# Nanobody mutants against a bacterial DUF2087 domain-containing protein

Target sequence: MDDALKPYLDAESRITRWPTRKMKQDRAPLLAYLAAKFALGTFYNEKQVNELLKQWHTFEDWALLRRELIEQGYLQRNANGQAYWRTPGEKAYQDKEF

Starting nanobody, numbered sequentially rather than by an antibody scheme: QVQLQESGGGLVQAGSSLRLACAATGSLSRFGLVGWYRQAPGKQRGMVAIISSDGFAVYADSVKGRFTISRDNAKNTVYLQMNSLKPEDTATYYCHAELKGVTVDYSGEGIYWGQGTQVTVSS

In silico complex, binder last:
């Protein structure tokens, strides 16, 4: 577990807050942590993405987290949003930069 | 050990068709997603088409209607039929496979890539 994440996790390993602008360097490890909760080899619809995110954070803003996962390249989706899938491989190398 | 071997690439004129094949060692049925990514010089590797074990396929907008992905589990092979090829389809095409159910970290376990096959479309 990345030591930068520990202040953001509760006893059940859920994310308790979104890093502020002053701490934005913590956002990438936090998104990588969330992305790892998605199974490889699997298509998710948006409802399934939201339900998974609800399991792993406490501040009721799965729309923010879903948007960030897509925009920062941790998840992919098709144009109409019918399917989401975890970005293969390359994002893990970006996370190691931290 | 999983190995993916692409074939069917080549140099063709615009408007032509090609069929790529990717042979997998072992059983293709253990993969939840299989498909094709491509990379042109100076660009990032991008998804072209992926298909689930249930047969649901997703295509990049730039190839939708022209490319068709299929999988033949009996032959452990994934195919990409590429019709109406354009110069912008020029790239190295990589076969891609992901094991079902892997959720532990981004160590690369459960993700497999072929060596790539070149497709060049001249105008």
């Amino acid at each position: 577990m990345d030591d930068a994440l520990k202040p953001y996790l509760d006893a059940e390993s859920r994310i308790t807050r979104w890093p502020t602008r002053k701490m934005k360097q913590d956002r990438a490890p936090l998104l990588a942590y969330l992305a790892a909760k998605f199974a490889l080899g699997t298509f998710y619809n948006e409802k399934q993405v939201n339900e998974l995110l609800k399991q792993w954070h406490t501040f009721e803003d799965w729309a923010l987290l879903r948007r960030e996962l897509i925009e920062q390249g941790y998840l992919q989706r098709n144009a109409n949003g019918q399917a989401y899938w975890r970005t293969p491989g390359e994002k893990a190398y970006q996370d190691k930069e931290f | 050990q999983v190995q993916l071997q692409e074939s069917g690439g080549g140099l063709v004129q615009a408007g032509s068709s090609l069929r790529l094949a990717c042979a997998a060692t072992g059983s293709l049925s253990r993969f939840g997603l299989v498909g094709w990514y491509r990379q042109a010089p100076g660009k990032q590797r991008g998804m072209v088409a992926i298909i689930s074990s249930d047969g649901f396929a997703v295509y990049a907008d730039s190839v939708k209607g022209r490319f068709t992905i299929s999988r033949d589990n009996a032959k452990n092979t994934v195919y990409l039929q590429m019709n109406s090829l354009k110069p912008e389809d020029t790239a190295t095409y990589y076969c891609h496979a992901e094991l079902k159910g892997v959720t532990v970290d981004y160590s690369g376990e459960g993700i497999y890539w072929g060596q790539g096959t070149q497709v060049t479309v001249s105008s």

Every structure and binding effect described here is predicted by computation, and none has been measured experimentally.

## CDR loops facing target residues 39–43 and Arg86

What does Leu33Gln/Tyr106Gln do to the starting nanobody, our first template?

Prediction: The modelled interaction gets much weaker, and no reliable pose emerges. In the template, CDR1 Leu33 rests on target Gly41, Thr42 and Phe43, while CDR3 Tyr106 only grazes target Arg86. A polar amide may suit that aromatic neighbour poorly, though neither mutation is tested alone.

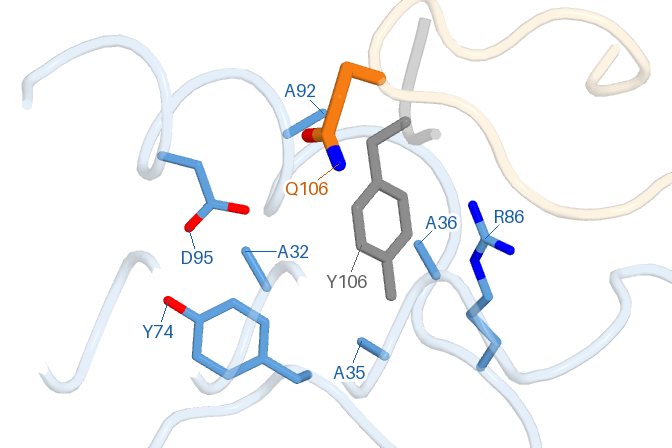
Tyr106Gln overlaid on the template's pose near target Tyr74 and Arg86, with the old side chain gray, the new one orange and target residues blue. These views use one predicted model apiece and draw its polar contacts as dashes; a bond that most other predictions lack is treated as absent in the text.

How does Leu33Glu/Thr103Leu fare?

Prediction: It ranks far worse, again without a dependable pose. CDR3 Thr103 had lain against target Ala39. Burying a charge at binder position 33, beside target Phe43, is a plausible cost.

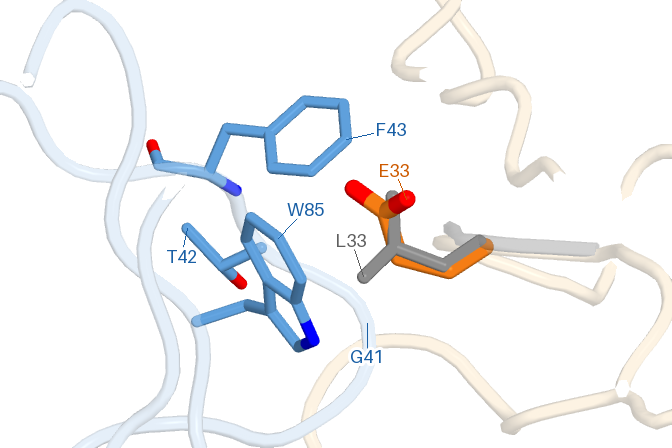
Leu33Glu overlaid on the template's pose beside target Gly41, Thr42 and Phe43.

What follows from Ser52Asp/Asp105Pro?

Prediction: This mutant comes out ahead and becomes the template. CDR2 Asp52 meets target Phe43 as serine did, and CDR3 Pro105, like the aspartate before it, only brushes target Ala36 and Arg86. Proline may steady the loop, but these contacts do not explain the gain.

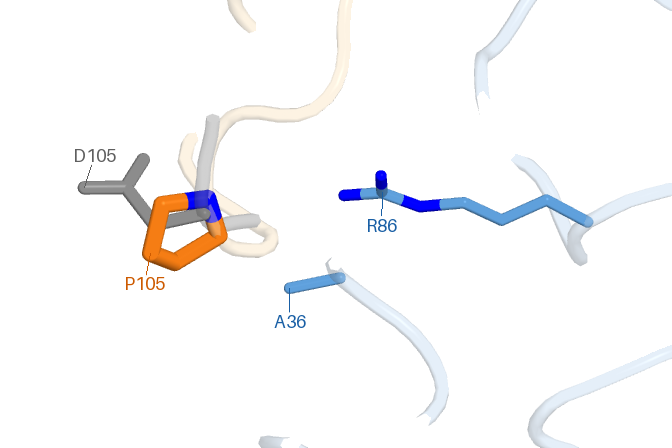
Asp105Pro with target Ala36 and Arg86.

What is the effect of Leu33Ile/Ile111Lys?

Prediction: The pair is expected to be severely damaging. Binder Ile33 keeps leucine's partners, and CDR3 Lys111 still lies on target Leu40 and Pro88. However, the lysine brings a positive charge close to target Arg86, suggesting repulsion, and binder Tyr106 loses the packing it has against that arginine in this template.

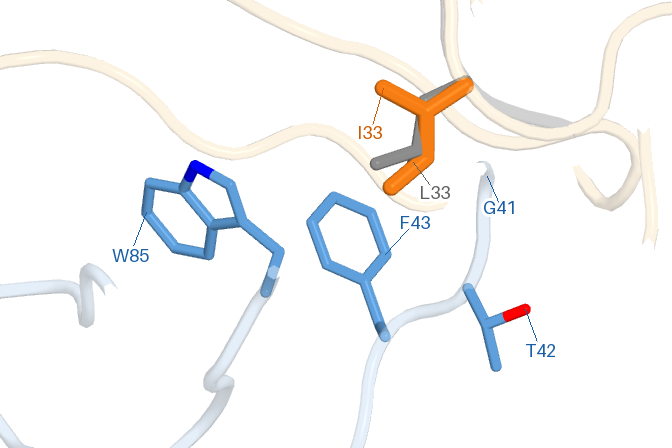
Leu33Ile with target Gly41, Thr42, Phe43 and Trp85.

## The Leu40 loop and Trp85 strand of the target

How does Asp52Tyr/Glu98Met compare with the template?

Prediction: It falls far behind, with no trustworthy pose. CDR3 Glu98 had packed against target Leu40 and hydrogen-bonded to the backbone of target Gly41, a bond methionine is ill equipped to make. Tyrosine at binder position 52 might also crowd target Phe43.

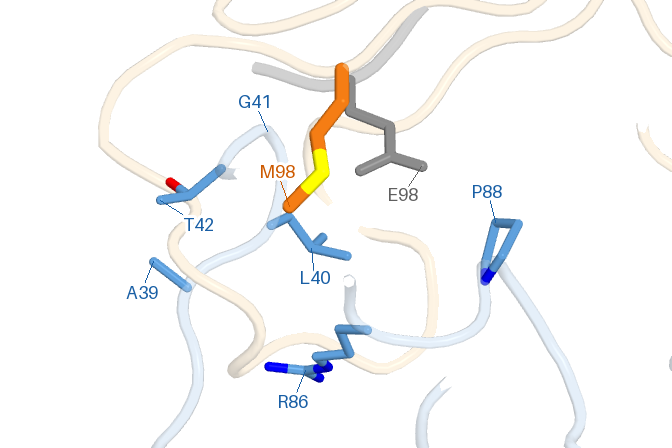
Glu98Met overlaid on the template's pose near target Leu40 and Gly41.

What happens with Glu98Ile/Val102Trp?

Prediction: The modelled interaction gets weaker. Binder Ile98 touches target Leu40 and Gly41 but forms no hydrogen bond. CDR3 Val102 had both packing and a backbone-to-backbone bond with target Leu40, whereas tryptophan merely skims target Phe38 and Ala39. Binder Leu33 gains target Trp85, while framework Tyr37 leaves target Pro88. The added hydrophobic bulk apparently cannot replace the lost bonds.

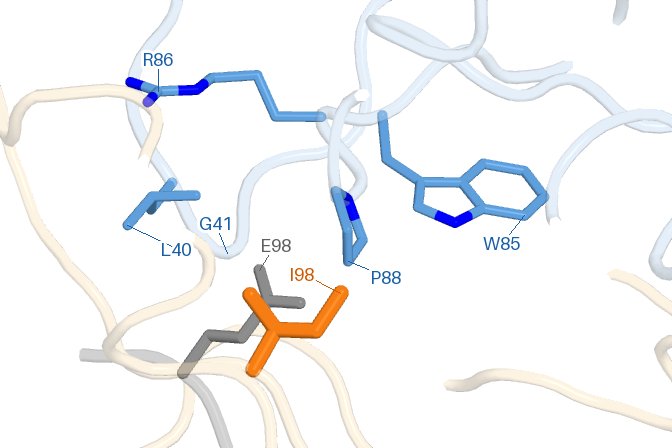
Glu98Ile with target Leu40 and Gly41.

Where does Phe56Tyr/Val58Asn/Ile111Val rank?

Prediction: It ranks far worse. In CDR2, Tyr56 stays on target Phe43, and Asn58 keeps valine's contacts with target Phe43 and Trp85 while adding a hydrogen bond to target Asn78. Binder Val111 retains target Leu40 but loses Pro88. Extra polarity against the aromatic rings may cost more than the new bond returns.

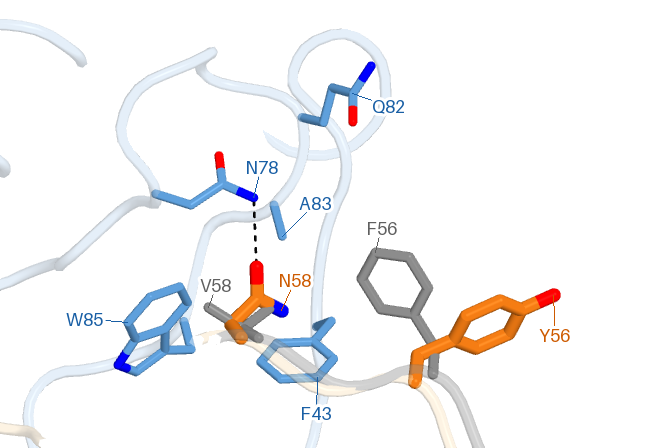
Val58Asn and Phe56Tyr with target Phe43, Asn78 and Trp85.

What does Leu33Tyr/Leu99Ser do?

Prediction: The mutant is expected to destabilize the complex. Binder Tyr33 keeps target Gly41 and Phe43 but trades Thr42 for Trp85, and binder Tyr106 comes off target Arg86. CDR3 position 99 hardly meets target Leu40 and Gly41 with either side chain. The larger ring may shift the fit, or serine may support the loop less well.

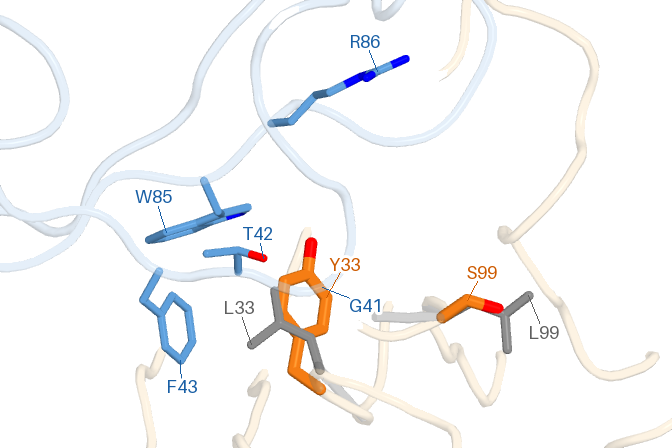
Leu33Tyr and Leu99Ser with target Gly41, Phe43 and Trp85.

How does the complex respond to Val58Phe/Val104Arg?

Prediction: The modelled interaction becomes much weaker. Binder Phe58 keeps target Phe43 and reaches Asn78 and Ala83, but gives up Trp85. CDR3 Arg104 lacks the backbone hydrogen bond that valine made to target Arg86. Binder Phe56 and Tyr106 lose their packing on target Phe43 and Arg86 respectively, although binder Pro105 gains target Tyr93. Crowding and like charges could both contribute.

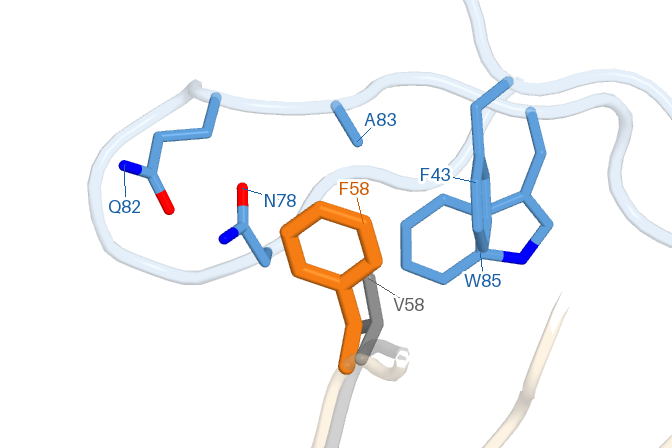
Val58Phe with target Phe43, Asn78, Ala83 and Trp85.

What is the outcome of Ile50Trp/Val102Thr?

Prediction: It comes out far behind, and its placement is uncertain. CDR2 Ile50 had nestled against target Phe43 and Trp85, where tryptophan may be too large. Threonine at binder position 102 keeps valine's shape but offers target Leu40 a more polar surface.

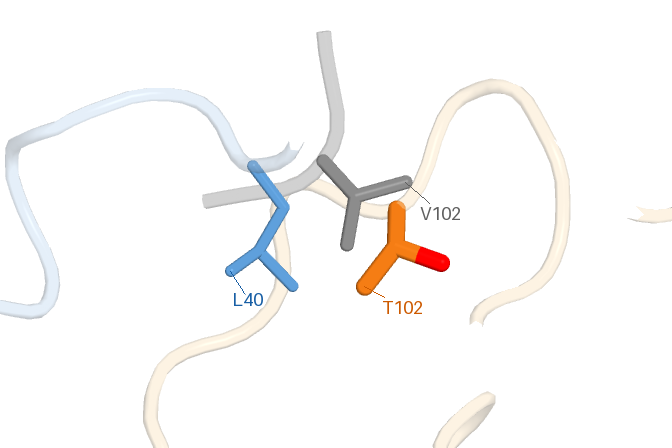
Val102Thr with target Leu40.

## CDR3 and its neighbouring loops

What does Gly32Thr/Val102Tyr/Tyr106Phe change?

Prediction: The combination is expected to be highly damaging, and no convincing pose is found. CDR1 Gly32 had just grazed target Gly41, and binder Val102 had held target Leu40, so larger residues may not fit. Binder Tyr106 had packed against target Arg86 and Gly89 and hydrogen-bonded to the Tyr74 backbone. Phenylalanine lacks the hydroxyl for such a bond.

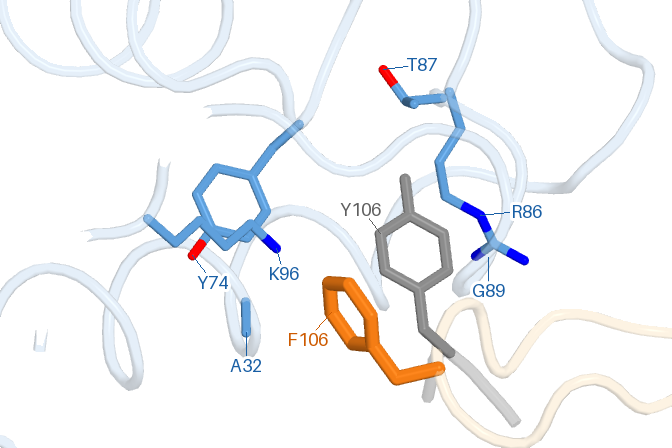
Tyr106Phe with target Tyr74, Arg86 and Gly89.

How does Val104Pro/Pro105Gly/Gly108Asp fare?

Prediction: The modelled interaction gets stronger, and this mutant is the new template. Binder Pro104 packs against target Leu40 and Arg86, and the backbone bond to Arg86 passes from binder position 104 to Gly105. CDR3 Asp108 lightly touches target Gly89, where glycine had no lasting contact.

The loop's other contacts shift too. Binder Thr103 moves from target Ala39 to Lys37, and binder Tyr106 settles on target Tyr33 and Ala36 in the helix. Binder Gly101 loses its backbone bond to target Leu40, and binder Val102 loses its packing there. Rigid proline beside flexible glycine may allow a better-fitting turn, though no single mutation can be credited.

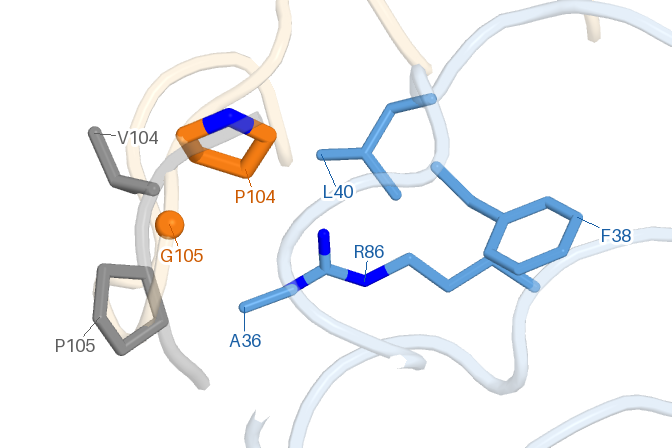
Val104Pro and Pro105Gly with target Ala36, Leu40 and Arg86.

What results from Leu33Asn/Ser107Asp?

Prediction: It ranks far worse and yields no reliable pose. CDR3 Ser107 had scarcely touched target Arg86, so the likelier cause is the polar residue replacing binder Leu33 against target Gly41, Thr42 and Phe43.

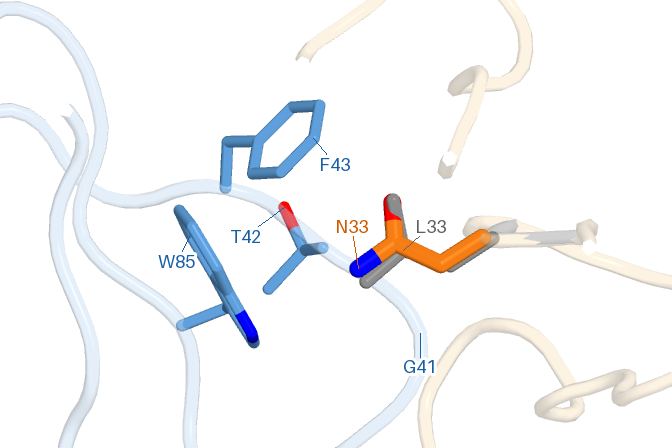
Leu33Asn overlaid on the template's pose beside target Gly41, Thr42 and Phe43.

How does Gly32Asn/Asp108Gly compare?

Prediction: The pair is expected to destabilize the complex greatly. Binder Asn32 adds a hydrogen bond to the target Gly41 backbone, while binder Gly108 gives up aspartate's faint touch on target Gly89. Binder Glu98 gains packing on target Gly41, but binder Val102 loses its backbone bond to target Leu40. Binder Pro104 slides from Leu40 to target Lys37 and Phe38, and binder Thr103 leaves Lys37. The new bond seems a poor trade for this disturbance of CDR3.

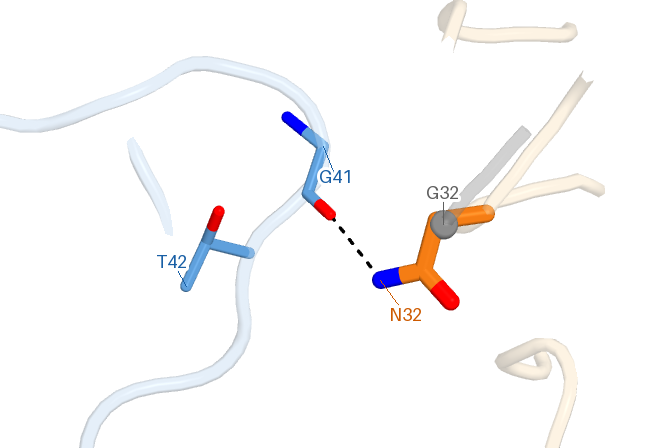
Gly32Asn with target Gly41 and Thr42.

What happens with Leu33Ser/Asp52Glu/Val58Ala?

Prediction: This mutant lands far behind, with no dependable pose. All three original binder residues touched target Phe43, and binder Val58 also met target Asn78 and Trp85. Serine and alanine probably leave this patch poorly covered.

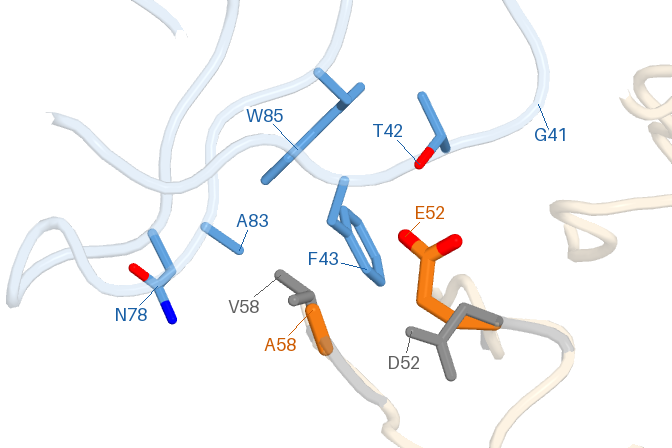
Val58Ala and Asp52Glu overlaid on the template's pose near target Phe43, Asn78 and Trp85.

## The flanks of CDR3 near target Leu40 and Pro88

Where does Glu98Asp/Ile111Ala rank?

Prediction: It ranks worse. Binder Asp98 still lies against target Leu40 but, probably because it is shorter, misses the bond to the target Gly41 backbone. Binder Ala111 only brushes Leu40, whereas isoleucine had packed against both it and target Pro88.

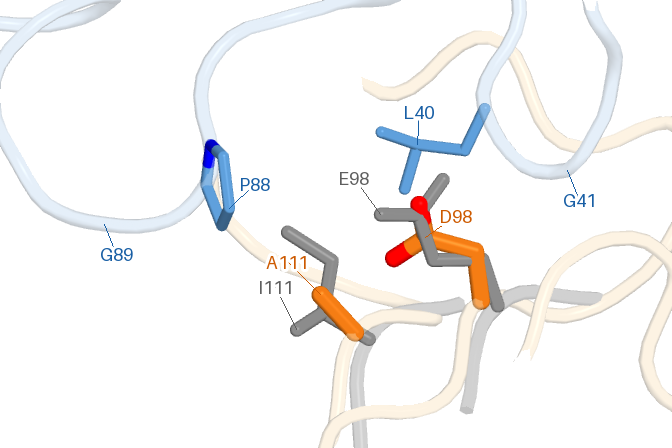
Glu98Asp and Ile111Ala with target Leu40, Gly41 and Pro88.

What is the effect of Glu109Arg/Ile111Ala?

Prediction: The pair is expected to be advantageous, and it becomes the template. CDR3 position 109 makes only glancing contact with target Leu40 before and after, and binder Ala111 again gives up isoleucine's packing, so the contacts leave the gain unexplained. Since Ile111Ala appears in both this mutant and the previous one, Glu98Asp may have caused that setback, or Glu109Arg may be compensating here.

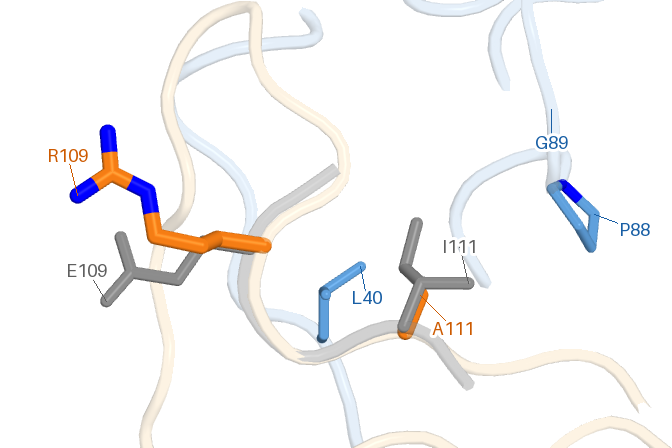
Ile111Ala and Glu109Arg with target Leu40, Pro88 and Gly89.

## The complete interface

The best design carries Ser52Asp/Val104Pro/Asp105Gly/Gly108Asp/Glu109Arg/Ile111Ala relative to the start. It ranks far better than the starting nanobody, and its interface is predicted with confidence.

Final sequence: QVQLQESGGGLVQAGSSLRLACAATGSLSRFGLVGWYRQAPGKQRGMVAIIDSDGFAVYADSVKGRFTISRDNAKNTVYLQMNSLKPEDTATYYCHAELKGVTPGYSDRGAYWGQGTQVTVSS

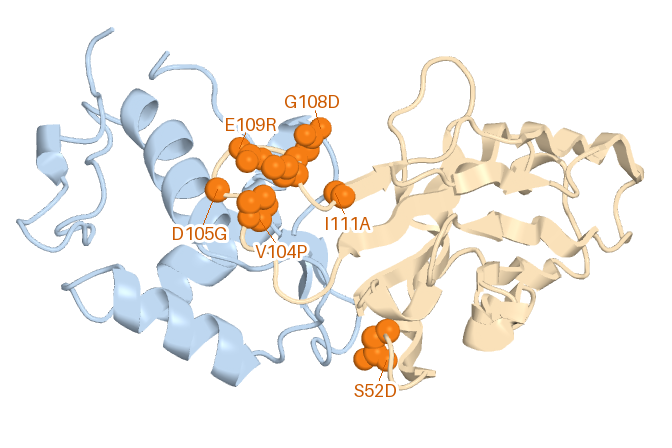
The final complex, with the target pale blue, the binder pale orange and side chains that differ from the start as orange spheres.

## What this target wants from a binder

The predictions favor close, mostly hydrophobic cover for target Phe43 and Trp85. Binder Leu33, Ile50, Phe56 and Val58 surround Phe43, with Asp52 alongside, while Ile50, Val58 and framework Met47 meet Trp85. Binder Tyr37, His96 and Trp113 enclose target Pro88, and a large side chain at binder position 111 is not essential.

In CDR3, they favor Glu98 reaching the target Gly41 backbone, Val102 pairing its backbone with target Leu40, and a Pro104–Gly105 turn engaging target Leu40 and Arg86. Binder Thr103 lies on target Lys37 and Ala39, and the ring of binder Tyr106 covers target Ala32, Tyr33 and Ala36.

Because mutations were always combined, the cautions are inferences. The predictions argue against replacing binder Leu33, Val58, Glu98 or Val102, enlarging binder Gly32 or Ile50, and placing positive charge close to target Arg86. They also discourage adding a hydrogen bond at the expense of the surrounding fit.